Side-chain edits at the interface of a nanobody and a secreted protein

The binder covers a surface where strands of the target lie beside a helix. The strands offer backbone groups for hydrogen bonding, and the helix presents a mix of hydrophobic and acidic side chains. The target is named simply Secreted protein, and the sequence shown may be one domain of it.

Target: MAQPTQQPHIVVHSPALDGSRRVTAGDETLGIASHVDDVAEFLRLADLYVTDVAESDLIEWQGGGPDDWPGLSEHHESHGAHEA

Starting binder, a 126-residue nanobody: QVQLVESGGGLVQAGGSLRLSCAASGRISDLNVYGWYRQAPGKQRELVAAILTVGATNYGDFVKGRFTISRGNAKNTVYLQMNSLSVEDTAVYYCAAALVTIDQFRSLRPSDMQYWGQGTQVTVSS

Backbone model:
Amino acid sequence: MAQPTQQPHIVVHSPALDGSRRVTAGDETLGIASHVDDVAEFLRLADLYVTDVAESDLIEWQGGGPDDWPGLSEHHESHGAHEA
Amino acid sequence: QVQLVESGGGLVQAGGSLRLSCAASGRISDLNVYGWYRQAPGKQRELVAAILTVGATNYGDFVKGRFTISRGNAKNTVYLQMNSLSVEDTAVYYCAAALVTIDQFRSLRPSDMQYWGQGTQVTVSS
Repeated sequence: MAQPTQQPHIVVHSPALDGSRRVTAGDETLGIASHVDDVAEFLRLADLYVTDVAESDLIEWQGGGPDDWPGLSEHHESHGAHEA
Repeated sequence: QVQLVESGGGLVQAGGSLRLSCAASGRISDLNVYGWYRQAPGKQRELVAAILTVGATNYGDFVKGRFTISRGNAKNTVYLQMNSLSVEDTAVYYCAAALVTIDQFRSLRPSDMQYWGQGTQVTVSS
């Protein structure tokens, strides 16, 4: 696959036992996320602007989608309540 | 199993510059942050500068634009360029590395770091 954008390949890896997920860009580890909002923050810190992290086709979600945070979801209902 | 080795410390006159290097080896692909800390005699170890693997940086307040952290072309090397040095910068400087959350990156206490180098002495003479 040629370089279709100027950004690295973004992966949110399968959840660990505690429900957290490693986030990578290319072969670089960005950090550990506990929710989709953390993914957005790591991308922002990396100067990788993605306007809708949960819906972007720039992000490969492994082992579950943007709502899949097993063991953490009961404690992390932080989004959706503010949508207009 | 990560090893960090600092180099580049030494004696420098006030107003001068030094460049510190940190070479990382071992299983470094899981880490997302490298940092420089310093410890002067009788003081607590304090953050000098940190860099996420993707380039975002965080500096201690005392740096005031005088120091710059950067990564080398090889992903296993981190530099600290120190300009406009003063006697107050005299300390042992340590390289450190970790895998951190967003909240940890914002504060980067020494306790958040998982691996440490042996330290390199920087002495600024007036």

All structures and binding outcomes here are computed, not measured. Residues are numbered sequentially along each chain, without an antibody numbering scheme.

At the start, binder S29 and N32 in CDR1, T53 in CDR2 and L99 in CDR3 meet the target strand from T29 to I32. Binder L52, V54 and A56 in CDR2 and I102 in CDR3 rest against the helix, among target E41, F42, L45 and A46. Binder R71, K75 and R106 form salt bridges with acidic target residues. Each candidate is made from the working design, the best binder so far, and compared with it.

1. Introduced into the working design, D30L/I102V produces no net change in predicted binding. Binder D30 only grazes target R22 and T29, and leucine just brushes T29. In CDR3, valine packs against target E41 and F42 as isoleucine does, despite being a carbon shorter. Both edits appear tolerated, although opposing effects could cancel. Neither is kept.

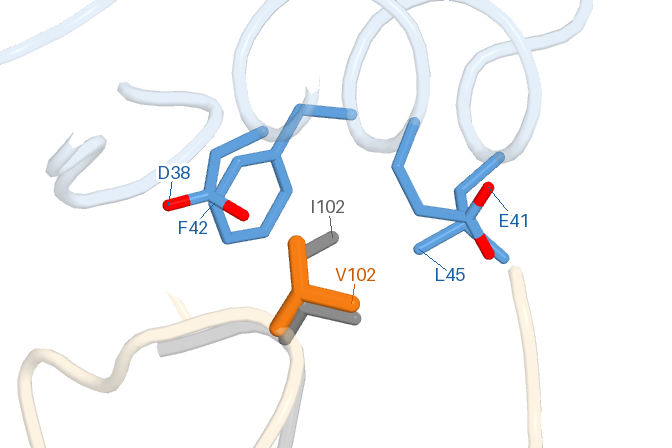
Binder edit I102V, with the old side chain in gray, the new one in orange, and target D38, E41, F42 and L45 in blue. These views use one predicted model apiece and draw its polar contacts as dashes; the text goes by what most predictions agree on, which may be fewer bonds.

2. With N58K/L99V, the binder is predicted to hold the target more tightly. Binder position 58 in CDR2 makes no lasting contact with either side chain, while V99 keeps leucine's packing against target G31 and I32. Nearby, binder V100 gains a backbone-to-backbone hydrogen bond with target I32, and binder I102 reaches target D38. Binder R71 loses its salt bridge to target E28, but binder R106 is no longer close to the like charge of target R44. The shorter valine may let CDR3 settle against the strand, though neither edit is tested alone. Both are carried forward.

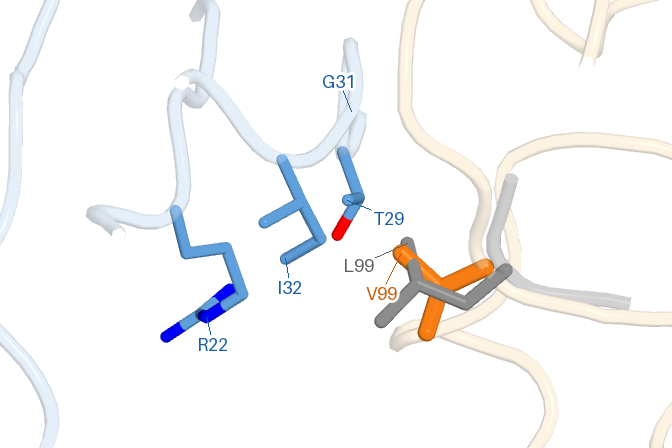
Binder edit L99V beside target R22, T29, G31 and I32.

3. Predicted affinity after N32Q/T101F is greatly reduced. In the working design, binder N32 lies against target T29, L30 and G31 and hydrogen-bonds to the L30 backbone, while binder T101 rests on target I32. The candidate cannot be placed reliably, so its contacts are unknown. Enlarging two residues that face the same strand may crowd it. The edits are dropped.

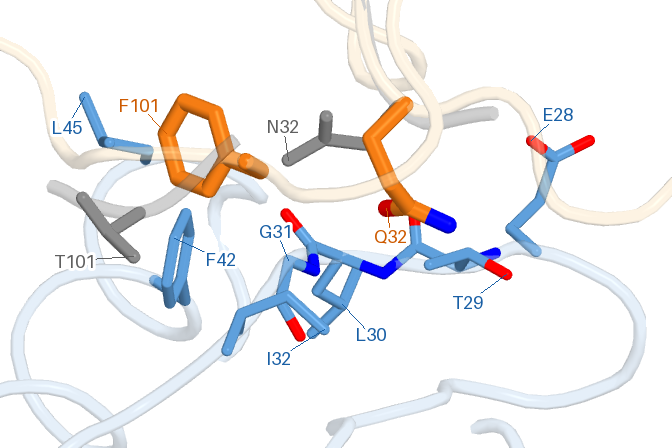
Binder edits N32Q/T101F, laid onto the earlier design's pose, near target T29, L30, G31 and I32.

4. According to the prediction, the N32Q/V54I candidate binds worse than the working design. Binder Q32 retains asparagine's packing and hydrogen bond, and I54 touches target E28 and L30 as well as valine's partner, A46. Binder F105 also reaches target L45, but binder S29 loses its backbone hydrogen bond to target T29. The added bulk may shift the binder along the strand, with either edit potentially responsible. Neither is kept.

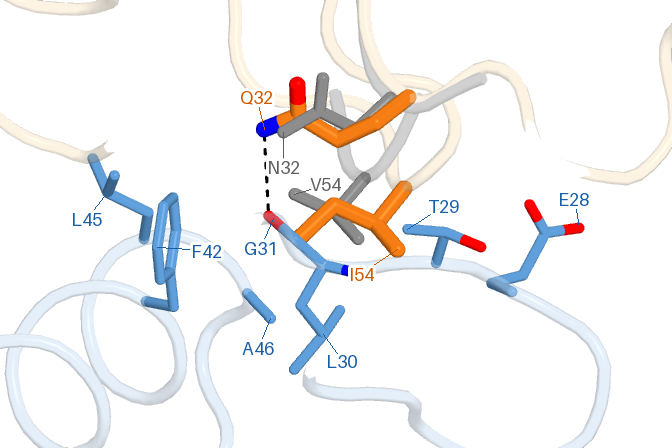
Binder edits N32Q/V54I with target E28, T29, L30, G31 and A46.

5. Placed in the working design, S29Q leaves computed binding about the same. Serine and glutamine both hydrogen-bond to target T29 through the binder's backbone, which probably explains why the side chain matters little. The working design keeps serine.

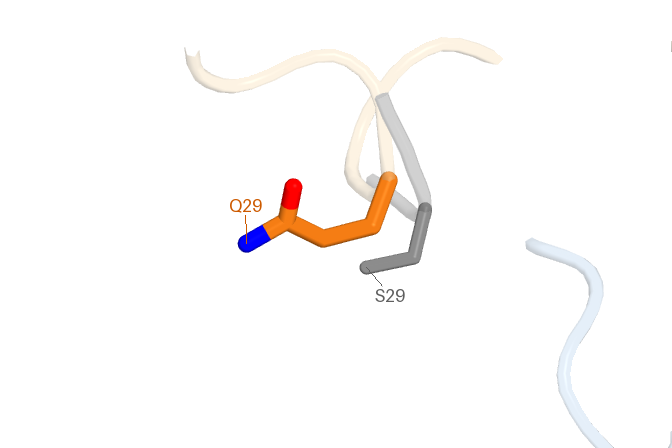
Binder edit S29Q, with no target residue near enough to be drawn.

6. With T53I/V99G, the binder is expected to hold the target more loosely. Binder T53 hydrogen-bonds to target E28 and the backbone of T29; isoleucine, lacking a hydroxyl, merely leans on E28. Glycine at binder position 99 gives up valine's packing on target G31 and I32 for a faint touch of I32, and may make the loop more flexible. Either loss could outweigh a new salt bridge between binder D30 and target R22. Both edits are set aside.

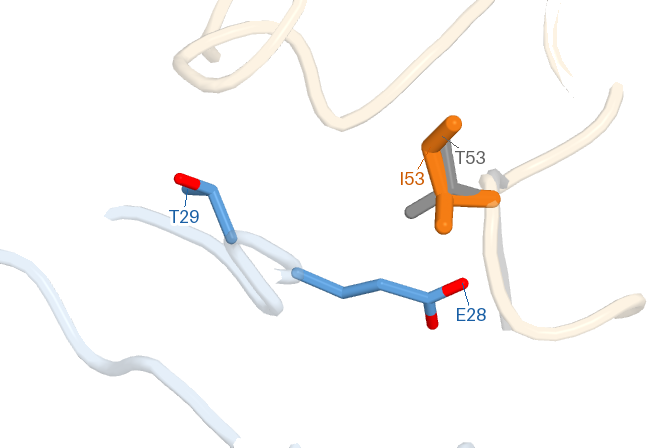
Binder edit T53I near target E28 and T29, with the old binder laid onto the new pose.

7. Modelled affinity after N32T falls sharply. No dependable bound arrangement emerges for threonine, and this single edit isolates the importance of binder N32. Threonine is also polar, but it branches close to the backbone and has no amide. It probably cannot both fit against target T29 to G31 and reach the L30 backbone as asparagine does. Asparagine stays.

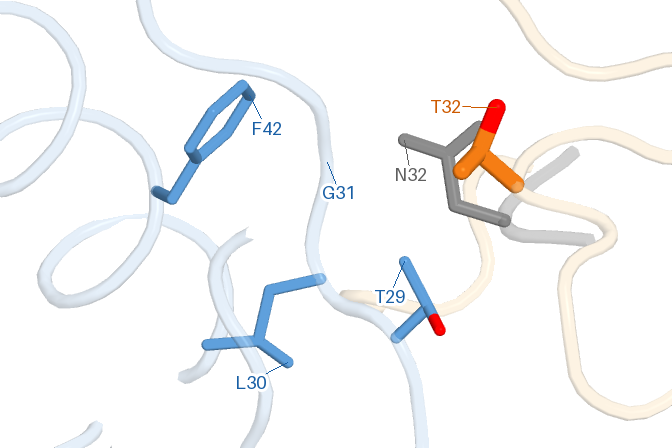
Binder edit N32T with target T29, L30, G31 and F42.

8. The prediction has the F105W candidate binding better than the working design. Binder F105 in CDR3 has no persistent target contact, and tryptophan only skims target L45. Meanwhile binder V99 loses its packing on target G31. The larger ring might shelter the edge of the helix or steady the loop, but the contacts do not explain the gain. F105W is carried forward.

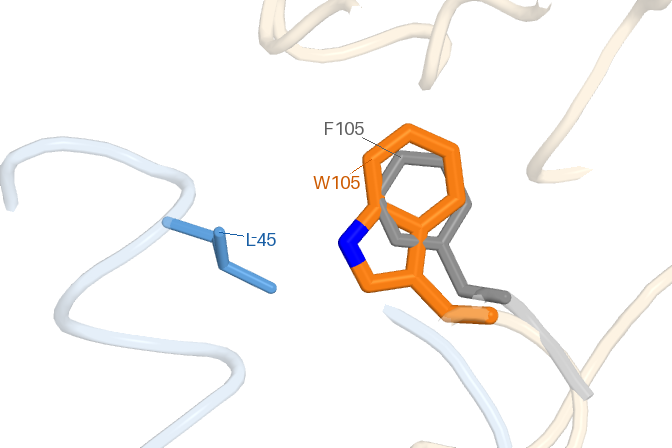
Binder edit F105W beside target L45.

9. Introduced into the working design, S29R/N32R produces a large loss in predicted binding. Binder S29 and N32 both hydrogen-bond to the target strand, whereas the candidate has no trustworthy placement from which to read contacts. Given the results for S29Q and N32T, the likelier cause is a long, charged arginine in the close-fitting site of N32, although the pair does not prove it. Neither edit is kept.

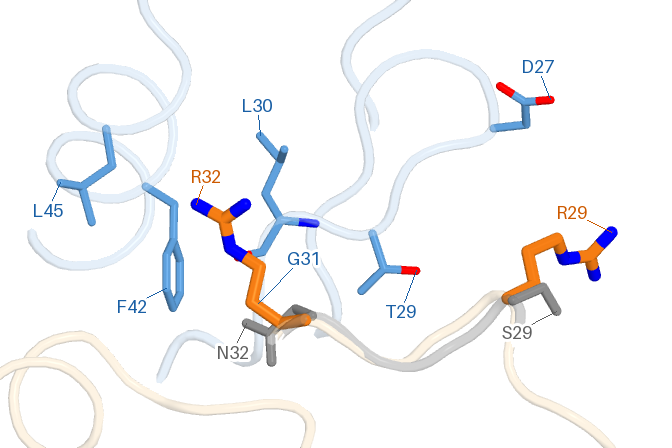
Binder edits S29R/N32R near target D27, T29, L30 and G31.

10. With L52V, the binder's predicted hold on the target loosens. Binder L52 packs against target L45 on the helix, while valine makes no stable contact. Both are hydrophobic, so the difference appears to be reach. The working design retains leucine.

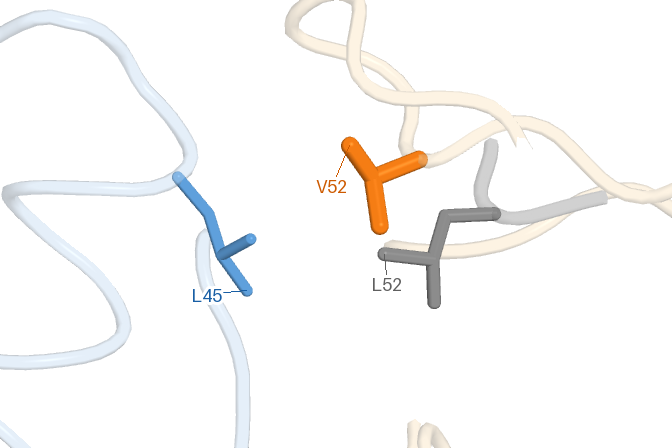
Binder edit L52V beside target L45.

11. Computed affinity after S107R/D112N is reduced. Neither of these binder CDR3 positions consistently touches the target before or after, so direct contacts offer no explanation. Both edits make the binder more positive, which might seem to suit a site rich in acidic residues, but they could also disturb the shape of the loop. They are dropped.

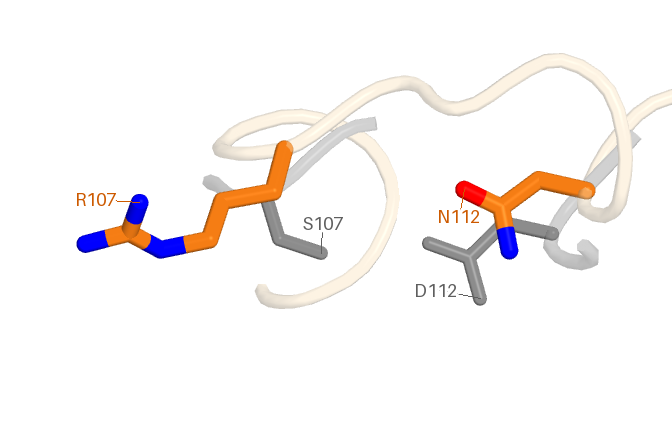
Binder edits S107R/D112N, with no target residue near enough to be drawn.

12. According to the prediction, the S29G candidate binds about as well as the working design. The binder's backbone hydrogen bond to target T29 survives even with the side chain gone. Together with S29Q, this suggests that the position contributes mainly through its backbone. Serine stays.

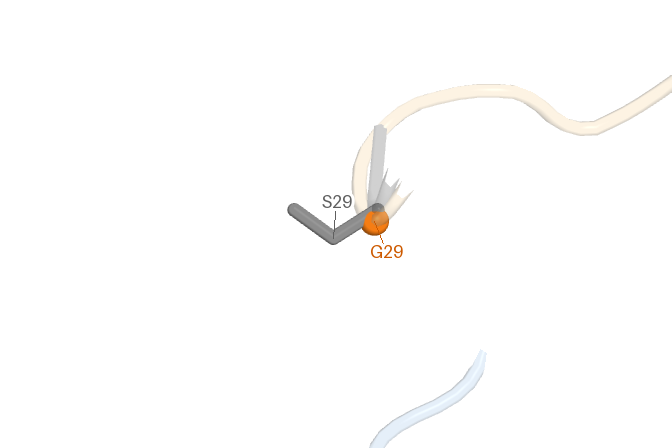
Binder edit S29G, with no target residue close enough to appear.

13. Made in the working design, D30K/L52Q brings a steep drop in predicted binding. Binder D30 lightly touches target R22 and T29, whereas K30 makes a backbone hydrogen bond to T29, and binder V54 gains packing on target E28. However, polar Q52 only grazes target L45, against which leucine packs. Losing that hydrophobic contact is a plausible cause, as with L52V, and a lysine in the vicinity of target R22 may add repulsion. Neither edit is kept.

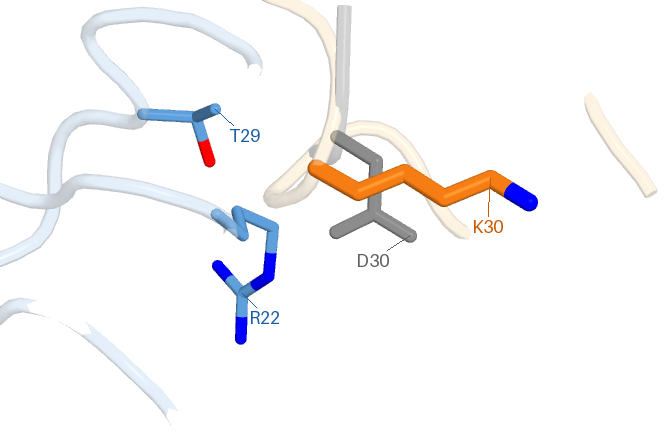
Binder edit D30K with target R22 and T29.

14. With T53N/I102W, the binder is predicted to hold the target far more loosely. In the current working design, binder T53 only brushes target E28 and T29, while binder I102 nestles against D38, E41 and F42 on the target helix. The candidate's position on the target is too uncertain to assign contacts. Tryptophan may be too bulky for the helix site, but a cost from T53N cannot be excluded. Both edits are discarded.

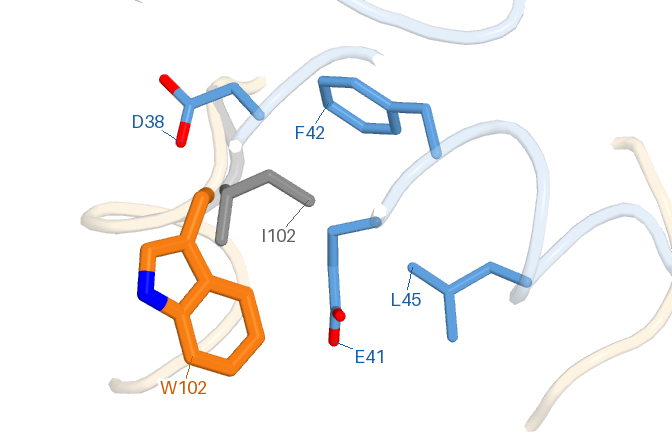
Binder edit I102W, laid onto the earlier design's pose, with target D38, E41, F42 and L45.

15. Predicted affinity after Y34F/V54Y is improved. Binder position 34 in CDR1 has no sustained target contact with either ring. Binder V54 packs only on target A46, whereas tyrosine spans from A46 on the helix to A25 and L30 on the strands. Binder S29 also gains a backbone-to-backbone hydrogen bond with target T29, and binder T53 and V99 pack on target E28 and G31, respectively. The ring at 54 plausibly fills space between helix and strands, though Y34F may help indirectly. Both edits are carried forward.

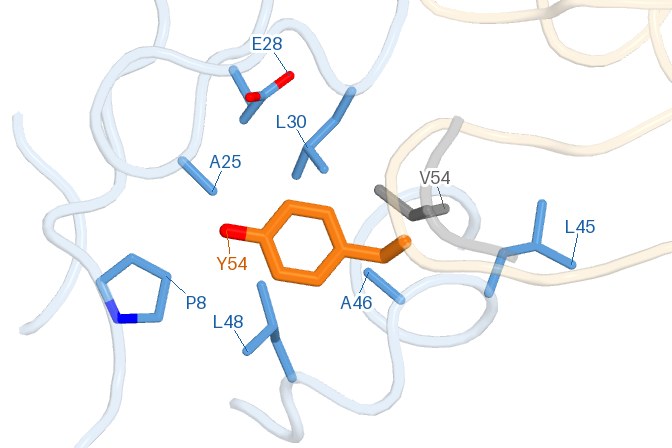
Binder edit V54Y among target P8, A25, E28, L30, L45, A46 and L48.

16. The prediction has the V99E candidate binding far worse than the working design. Glutamate keeps valine's contact with target I32 and forms a salt bridge with target R22, but no longer packs on G31. Binder Y54 gains a hydrogen bond to the backbone of target A25. In CDR1, however, S29 loses its backbone pairing with target T29, and D30 its backbone hydrogen bond to target R22. The new bonds probably cannot repay these losses and the cost of stripping water from a carboxylate. Valine stays.

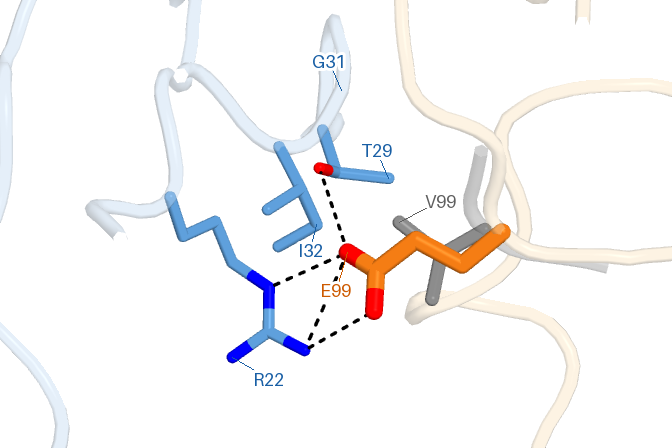
Binder edit V99E with target R22, T29, G31 and I32.

The best design overall is candidate 15, which differs from the start by Y34F/V54Y/N58K/L99V/F105W. It is predicted to bind far better than the starting binder, and its interface is modelled with confidence.

Final binder: QVQLVESGGGLVQAGGSLRLSCAASGRISDLNVFGWYRQAPGKQRELVAAILTYGATKYGDFVKGRFTISRGNAKNTVYLQMNSLSVEDTAVYYCAAAVVTIDQWRSLRPSDMQYWGQGTQVTVSS

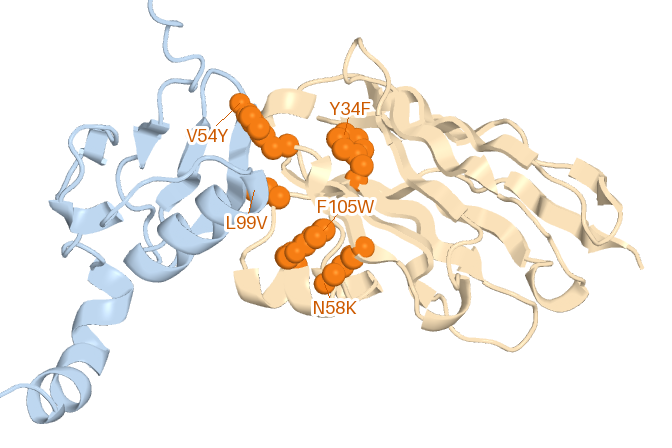
The whole final complex, with the target in pale blue, the binder in pale orange and the side chains that differ from the start as orange spheres.

Along the target strand, the predictions favor a close fit with hydrogen bonds to the backbone. Binder S29 and V100 pair their backbones with target T29 and I32, and position 29 accepts glutamine or glycine about as well as serine. Asparagine is preferred at binder position 32, where it bonds to the backbone of target L30. Compact side chains complete this face: threonine at binder positions 53 and 101 and valine at 99, although the support for the threonines comes only from paired edits.

Toward the helix, the predictions favor hydrophobic side chains of suitable reach: leucine at binder position 52 for target L45, and isoleucine or perhaps valine at 102 for target E41 and F42. They also favor tryptophan at binder position 105 and, in company with F34, tyrosine at 54 to bridge helix and strands. They argue against replacing binder N32, shortening L52 or putting glutamate at 99 and, less certainly, against a polar residue at 52, glycine at 99, large rings at 101 or 102, and the S107R/D112N pair. An added salt bridge is not expected to help when it comes at the expense of the fit along the strand.